Fitting an antibody to a DUF1292 protein

The binding site on the DUF1292 domain-containing protein from Bacillota poses a mixed chemical problem. Across its strands and helix, greasy isoleucines and valines lie beside lysines, acidic residues and a glutamine. An antibody must cover nonpolar surface while leaving the polar groups with partners or access to water.

Target sequence: MKKIICKYEYDTEKAVIIKKSTAGAFGDADGYEETLYQTADGKYFIYVNGGTDSAYPKEDIKRIAKDKVEAWIQEHT

Starting antibody Fv: VH: QVQLVQSGAEVKKPGASVKVSCKAFGYTFTNNGIHWVRQAPGQGLEWVGWINTYSGKANYAQKFQGRVTMTRDTSISTAYMELSRLRSDDTAVYYCARLQLIGLSLAIWGQGTMVTVSS VL: DIQMTQSPSSVSASVGDRVTIACRASESIYNYLNWYQQRPGKAPQLLIYAANRLESGVPSRFSGSGSGTDFTLTINSLQPEDFATYYCQQFYSGGLTFGGGTKLEIK

The predicted pose of the binder on its target:
């Protein structure tokens, strides 16, 4: 997935996965995934995707500040 | 350049507590989490937990819940691990290590602190 | 937590041999497996991160491969300093876990 935010392109195919988190069972309407990525430039983002009744009813990319990355990892460990 | 330096060896009796320190050099201490890993004599590596050095929030391995406390003092770039109600099977070398986000790997390790619990 | 199973637990080899060490995860960890070398009396040292990337200063005779659940560390043309214990590790999901270790001994 690609998304441009503030003139910067975030691309899940070019970035490195740091950590993946899933909620619910595969294929459930309320199930979803969150994946933390790092770009080549050292920026961070979260890819989200889930069922129609989930917190992420369609795929998206959300930025995350570097100083919040380890807190995110702790919440999803 | 980048270095983690731990406190010296400890000898304790069962039921006591131990607090091991880990001082960071050569980088901004709050940028990277500190993990604690132990190794009993002749045994493998066992994760104890980690602390987010920016927030001070810690996560512990389930085995150590209720007996371990991890803290840090950002003013002296130092992380701490305290293990209470010691028993003989807590005898181990205790390492601190710095988290590297790529691969979620432990790239920088302290020298280790031997903790001996003898009855 | 993800269980990491290493095999073999020990291996005897000679200088110049090629050695392969396996690590299996109980569920997929994508490519986020790391390998460590530990010499007697020393702290572990990172060898390979993200399955196949060499840490700075690690000789090219070390290589890693695999993804998902099955991973391999290969050491080509063993040197005397390679006789050590090797660990795999993940922190991709759940708590941080190590494999049980593989002790590499001189034959």
């Amino acid at each position: 997935m690609k998304k441009i935010i503030c003139k910067y392109e975030y691309d899940t195919e070019k970035a490195v996965i740091i950590k993946k988190s899933t909620a619910g069972a595969f294929g459930d309407a309320d199930g979803y995934e969150e994946t933390l990525y790092q770009t080549a430039d050292g920026k961070y983002f979260i890819y989200v995707n889930g069922g129609t009744d989930s917190a992420y009813p369609k795929e998206d990319i959300k930025r995350i500040a570097k100083d919040k990355v380890e807190a995110w990892i702790q919440e999803h460990t | 350049q980048v270095q983690l330096v731990q406190s010296g060896a400890e000898v304790k009796k069962p039921g006591a507590s131990v607090k091991v320190s880990c001082k960071a050099f050569g980088y901004t201490f709050t940028n990277n989490g500190i993990h604690w890993v132990r190794q009993a004599p002749g045994q493998g590596l066992e994760w104890v937990g980690w602390i987010n050095t920016y927030s001070g929030k810690a996560n512990y391995a389930q085995k150590f819940q209720g007996r371990v406390t991890m803290t840090r003092d950002t003013s002296i770039s130092t992380a701490y691990m305290e293990l209470s109600r010691l028993r003989s099977d807590d005898t181990a070398v205790y390492y601190c290590a710095r988290l590297q986000l790529i691969g979620l790997s432990l790239a920088i390790w302290g020298q280790g602190t031997m903790v001996t619990v003898s009855s | 937590d993800i269980q990491m199973t290493q095999s073999p637990s020990s291996v005897s080899a000679s200088v110049g041999d090629r050695v392969t060490i396996a690590c299996r995860a109980s569920e997929s960890i994508y490519n986020y497996l790391n390998w460590y070398q530990q010499r007697p009396g020393k702290a572990p040292q990172l060898l390979i991160y993200a399955a196949n990337r060499l840490e700075s200063g690690v000789p090219s005779r070390f290589s890693g491969s695999g993804s998902g659940t099955d991973f391999t560390l290969t050491i080509n043309s063993l040197q005397p300093e390679d006789f050590a214990t090797y660990y795999c590790q993940q922190f991709y999901s759940g708590g941080l876990t190590f494999g049980g270790g593989t002790k590499l001994e001189i034959k």

All structures and binding outcomes here come from computer prediction, and none is measured. The prefixes H: and L: mark the antibody's heavy and light chains, each numbered sequentially, and residues without a prefix belong to the target. The CDRs are the antibody's binding loops.

Q: Trial 1 makes the replacement L:F91E in CDR-L3 of the starting design. How does an acid fare in place of an aromatic ring?

A: It is predicted to diminish binding, so the starting design stays. L:Phe91 rests against Ile73 and Thr77 while its backbone hydrogen-bonds to Lys19. The variant cannot be placed reliably on the target, but a charged group probably suits this largely nonpolar patch poorly.

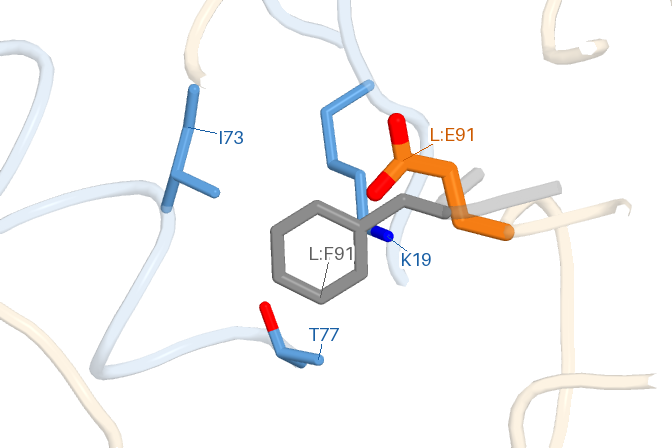
L:F91E with Lys19, Ile73 and Thr77, showing the old side chain in gray, the new one in orange and target residues in blue. Dashes in these pictures mark polar contacts in a single prediction; the discussion ignores those that don't recur across predictions.

Q: Trial 2 tries L:F91W at the same position. What does a larger ring system do?

A: Predicted affinity rises, and this becomes the best design so far. L:Trp91 keeps the same partners, and its broader face may cover Ile73 and Thr77 more fully. Nearby, L:Tyr30 gains contact with Lys20, and L:Tyr32 exchanges Val16 for Ile18.

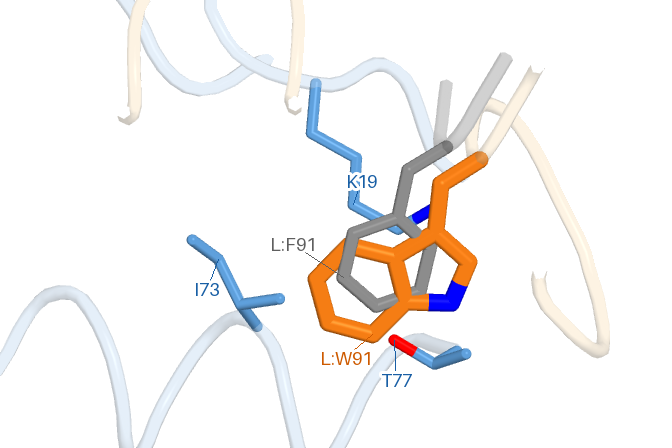
L:F91W with target Lys19, Ile73 and Thr77.

Q: Trial 3 moves to CDR-H2 with H:K57Y. What follows?

A: Predicted binding is weaker, and H:Lys57 stays. Both residues lie against Gln74 and hydrogen-bond to it through their backbone. The variant even adds contacts elsewhere, with Asp67, Val16 and Lys20, so the contacts do not explain the loss.

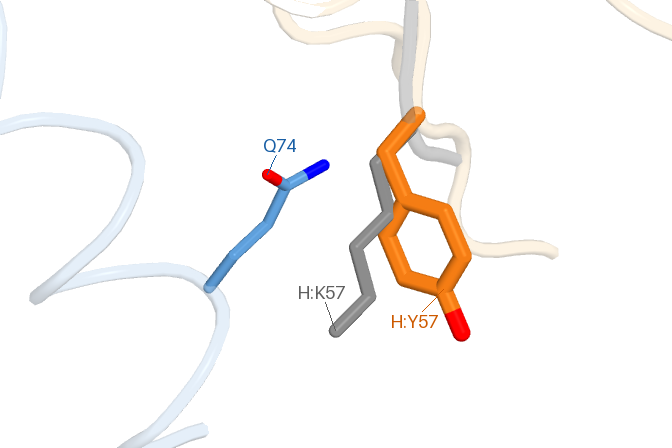
H:K57Y with target Gln74.

Q: Trial 4 places H:L99H in CDR-H3. How does a polar ring compare with leucine?

A: It is inferior by the score and is dropped. H:Leu99 lies against Glu70, whereas histidine hydrogen-bonds to it, and light-chain contacts with Lys20 and Ile18 disappear. The new bond may not repay the lost packing and the cost of taking polar groups out of water.

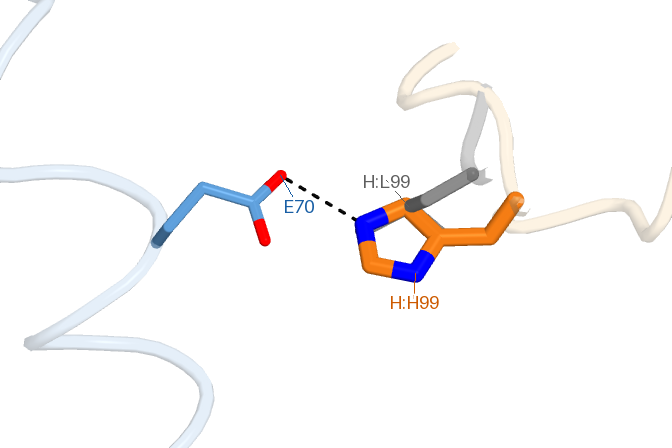
H:L99H with target Glu70.

Q: Trial 5 exchanges one aromatic for another in CDR-L3, L:W91Y. What is the effect?

A: Predicted affinity falls sharply, so L:Trp91 remains against Ile73 and Thr77. No dependable arrangement emerges for the variant. Since phenylalanine also fits here, the tyrosine hydroxyl is a likelier cause than the smaller ring.

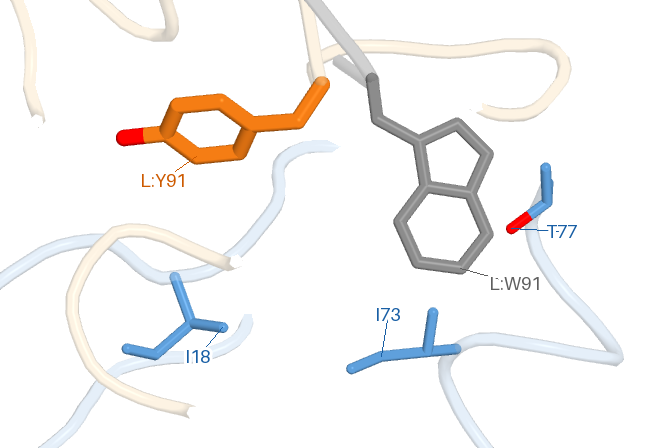
L:W91Y laid onto the earlier design's pose, with target Ile18, Ile73 and Thr77.

Q: Trial 6 combines H:A58F in CDR-H2 with H:L99H in CDR-H3. How does the pair fare?

A: It is predicted to be damaging, and neither replacement is kept. H:Phe58 only grazes Gln74, as the alanine does, while H:His99 again trades packing against Glu70 for a hydrogen bond. The added ring appears to offer too little to offset the histidine.

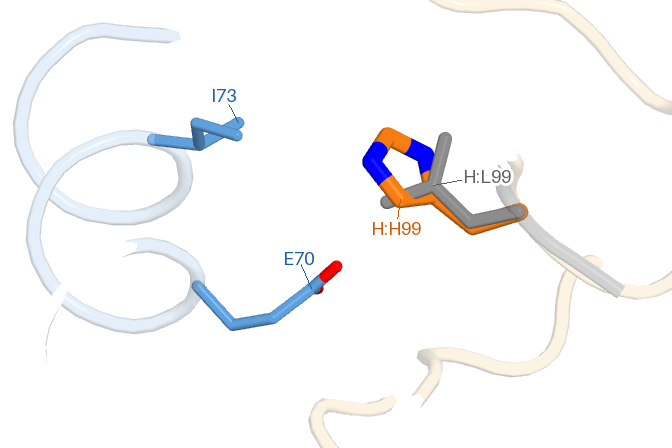
H:L99H with target Glu70 and Ile73.

Q: Trial 7 enlarges a CDR-L1 ring with L:Y32W. Which way does the prediction move?

A: Predicted binding weakens, so the tyrosine stays. L:Tyr32 sits against Ile17 and Ile18. Tryptophan keeps both, reaches Val16 and hydrogen-bonds to the Ile17 backbone. These extra contacts leave the decline unexplained, and they show why a busier interface need not be a better one.

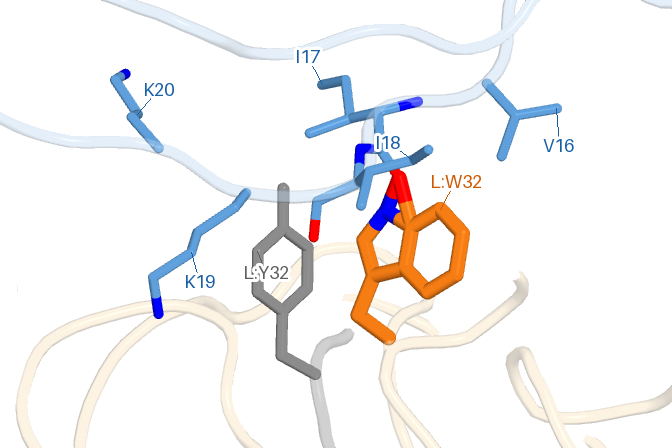
L:Y32W with target Val16, Ile17, Ile18, Lys19 and Lys20.

Q: Trial 8 removes a hydroxyl from CDR-L3 with L:S93A. What happens?

A: The replacement is predicted to be tolerated, with no clear gain, and is not adopted. Serine and alanine both merely brush Lys19, which suggests that the hydroxyl contributes little. L:Tyr32 loses its contact with Ile18 at no evident cost.

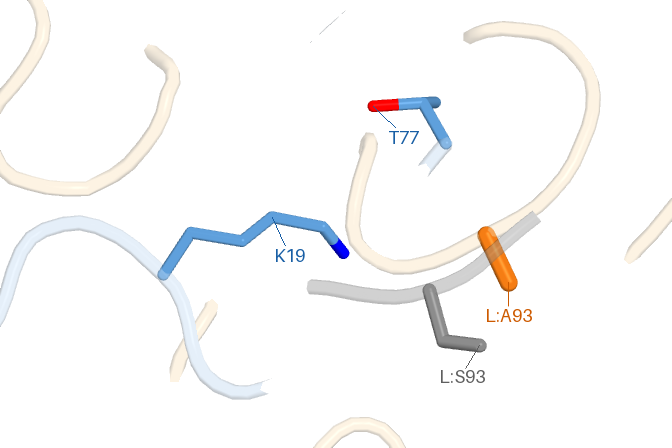
L:S93A with target Lys19 and Thr77.

Q: Trial 9 introduces H:N52Y in CDR-H2. How does a ring do in place of a small amide?

A: It is predicted to diminish binding greatly and is discarded. H:Asn52 nestles against Gln74 and hydrogen-bonds to it. The variant yields no trustworthy complex, possibly because tyrosine is too bulky for this spot beside the helix.

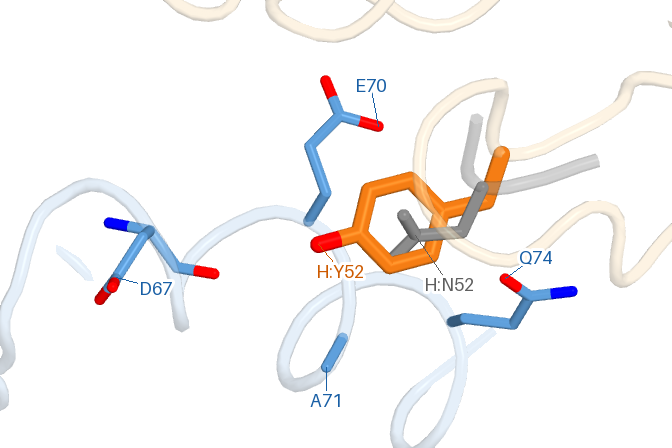
H:N52Y with target Asp67, Glu70, Ala71 and Gln74.

Q: Trial 10 pairs H:L104I in CDR-H3 with L:G94L in CDR-L3. What is the result?

A: Predicted binding is far weaker, and both are dropped. Beforehand, H:Leu104 leans on Lys19 and L:Gly94 just reaches Thr77. Afterward the antibody's position is uncertain. Either the altered branching or the bulk replacing glycine could disturb the fit, and this trial cannot separate them.

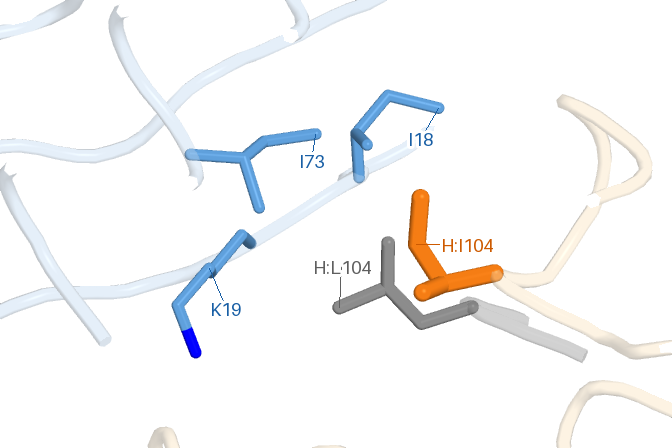
H:L104I laid onto the earlier design's pose, with target Ile18, Lys19 and Ile73.

Q: Trial 11 puts an acid into CDR-L1 with L:Y30D. How does it compare?

A: It is predicted to boost binding and joins L:F91W in the best design so far. L:Tyr30 lies against Lys20, whereas aspartate scarcely meets it, although their opposite charges may attract. Elsewhere, H:Tyr54 gains packing and a hydrogen bond with Asp67, and H:Ile102 reaches Val16. In exchange, H:Leu104 leaves Lys19, L:Tyr32 leaves Ile17, and L:Trp91 loses its backbone bond to Lys19. The benefit may therefore reflect a wider resettling as well as charge.

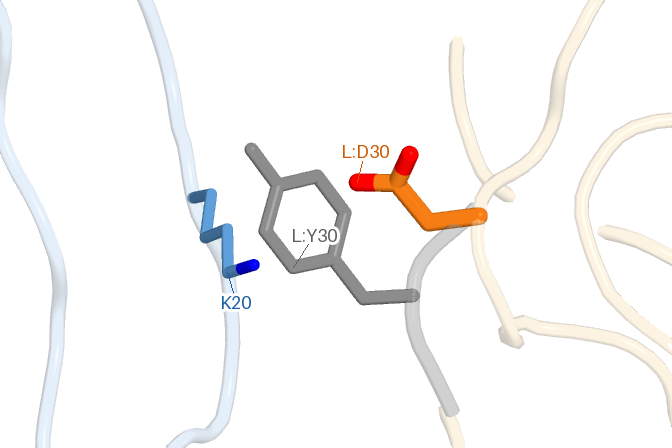
L:Y30D with target Lys20.

Q: Trial 12 makes the same exchange two residues along, L:Y32D. What does it do there?

A: It is predicted to be severely damaging and is rejected. In the best design so far, L:Tyr32 covers Ile18 and Lys19 and hydrogen-bonds to the backbone of Ile18 and Lys20. The variant has no reliable binding geometry. A short, charged side chain probably cannot stand in for a ring over this strand.

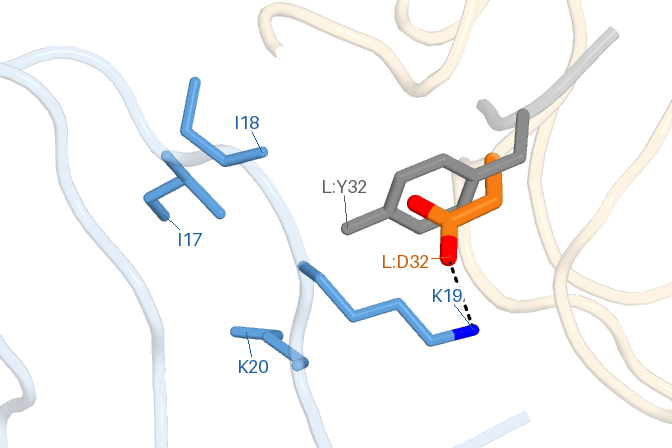
L:Y32D with target Ile17, Ile18, Lys19 and Lys20.

Q: Trial 13 removes polar groups from CDR-H2 and CDR-L1 through H:N52V and L:Y32F. How does the design respond?

A: It is superior by the score, and both replacements enter the best design so far. H:Val52 gives up the hydrogen bond to Gln74 but fits against both Gln74 and Glu70. L:Phe32 gives up the bonds to the target backbone and adds Ile17 to its contacts with Ile18 and Lys19. H:Trp50 also gains packing with Ile73, and H:Asn59 with Gln74. Better packing plausibly outweighs the lost bonds, though neither replacement can be credited alone.

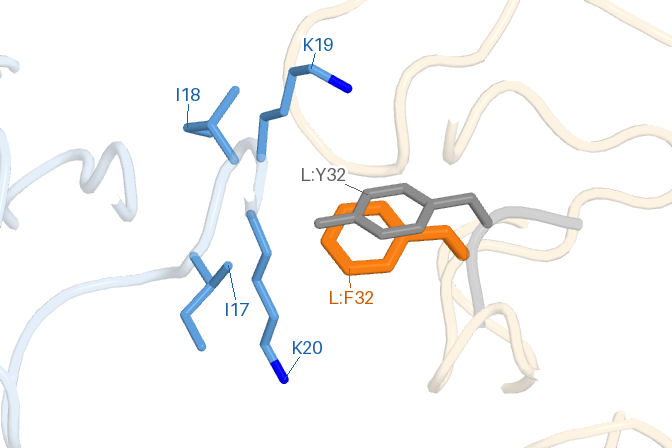
L:Y32F with target Ile17, Ile18, Lys19 and Lys20.

Q: Trial 14 turns that CDR-L1 ring into an aliphatic side chain, L:F32L. What comes of it?

A: Predicted affinity is about level, and L:Phe32 is retained. Leucine loses Ile17 and only skims Ile18 and Lys19. A salt bridge now present between L:Asp30 and Lys20 also goes, as does the contact of H:Trp50 with Ile73. New contacts, H:Asn31 with Lys66 and H:Leu104 with Ile73, may compensate.

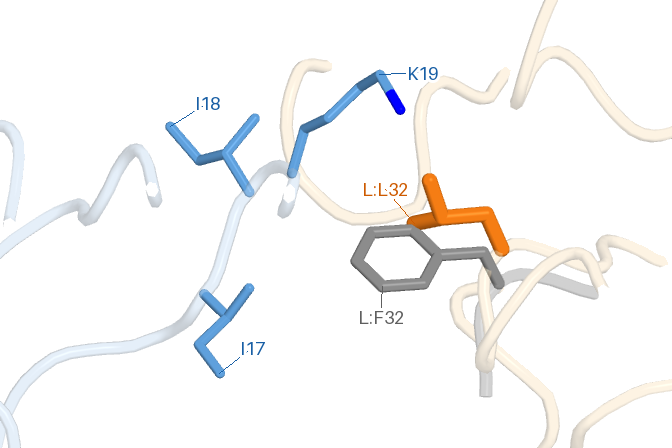
L:F32L with target Ile17, Ile18 and Lys19.

Q: Trial 15 brings a positive charge to CDR-H2 with H:Y54R. How does it fare?

A: Predicted binding is essentially unchanged, so H:Tyr54 stays. Arginine still lies against Asp67 but lacks the tyrosine's hydrogen bond, and H:Ile102 loses Val16. No salt bridge appears, a reminder that neighbouring opposite charges do not always pair.

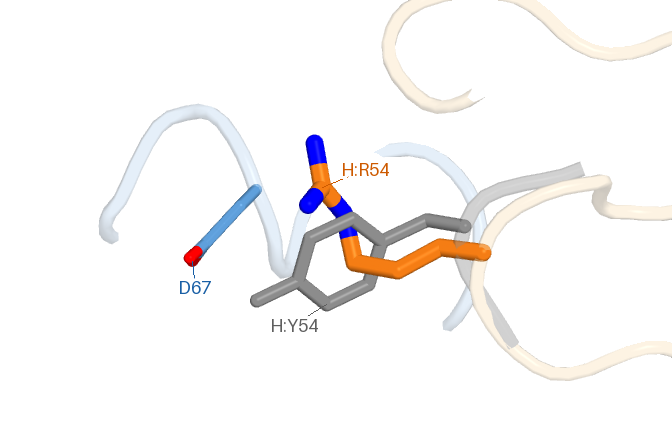
H:Y54R with target Asp67.

Q: Trial 16 enlarges a nonpolar residue in CDR-H3, H:L101W. What is the outcome?

A: Predicted affinity falls steeply, and the leucine is kept. H:Leu101 sits among Ile18, Tyr44 and Val69, where the strands meet the helix. No convincing complex is found with tryptophan, which may simply be too large for that space.

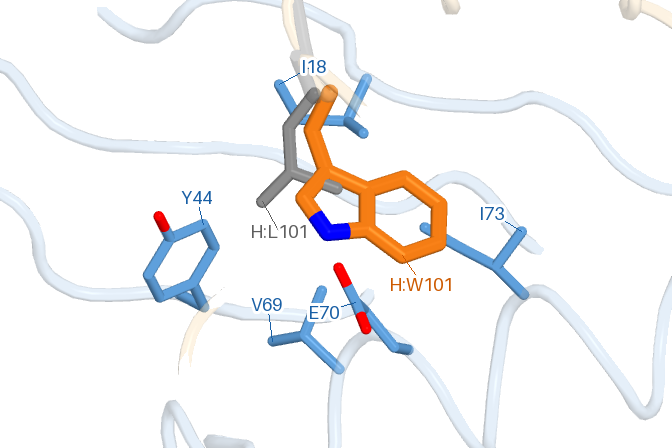
H:L101W with target Ile18, Tyr44, Val69, Glu70 and Ile73.

Q: Trial 17 makes H:Y54H and H:A58S together in CDR-H2. What do they do?

A: The pair is predicted to be tolerated without clear benefit and is not carried forward. H:His54 stays against Asp67 but loses the hydrogen bond, and H:Ser58, like alanine, has only glancing contact with Gln74. Together with the arginine result, this suggests that the bond to Asp67 is dispensable.

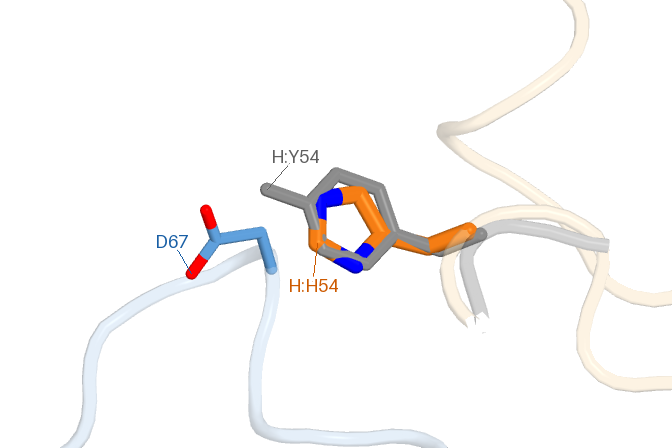
H:Y54H with target Asp67.

The best design overall comes from trial 13 and carries H:N52V, L:Y30D, L:Y32F and L:F91W. Its predicted binding is far stronger than that of the starting design, and its interface is modelled with confidence.

Final sequence: VH: QVQLVQSGAEVKKPGASVKVSCKAFGYTFTNNGIHWVRQAPGQGLEWVGWIVTYSGKANYAQKFQGRVTMTRDTSISTAYMELSRLRSDDTAVYYCARLQLIGLSLAIWGQGTMVTVSS VL: DIQMTQSPSSVSASVGDRVTIACRASESIDNFLNWYQQRPGKAPQLLIYAANRLESGVPSRFSGSGSGTDFTLTINSLQPEDFATYYCQQWYSGGLTFGGGTKLEIK

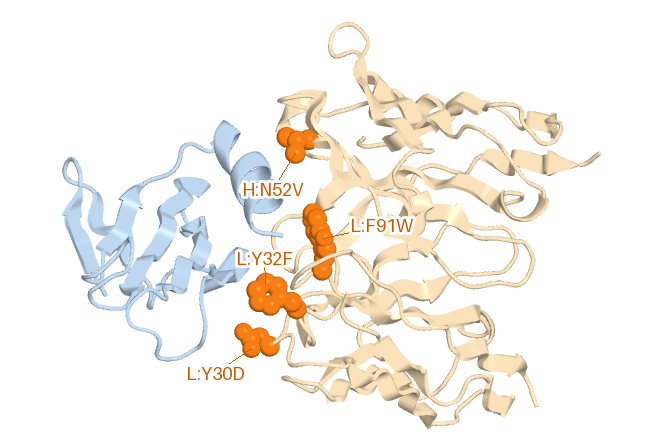
The whole final complex, with the target in pale blue, the antibody in pale orange and side chains that differ from the start as orange spheres.

The predictions favor a binder with nonpolar side chains of well-matched size. L:Trp91 covers Ile73 and Thr77, H:Leu101 fits among Ile18, Tyr44 and Val69, and H:Leu99 is preferred to histidine beside Glu70. Along the helix, H:Trp50 and a compact residue such as H:Val52 meet Glu70 and Gln74, while H:Asn59 and the backbones of H:Gly33 and H:Lys57 supply hydrogen bonds. Over the strand, they favor phenylalanine or leucine at L:32, with aspartate at L:30 near Lys20. Positions H:54, H:58 and L:93 appear to allow some variation.

The predictions disfavor acids at L:32 and L:91, tyrosine at L:91 and H:52, and tryptophan at L:32 and H:101, as well as tyrosine at H:57 and the pairing of H:L104I with L:G94L. On this surface, they tend to reward a close fit more than additional hydrogen bonds.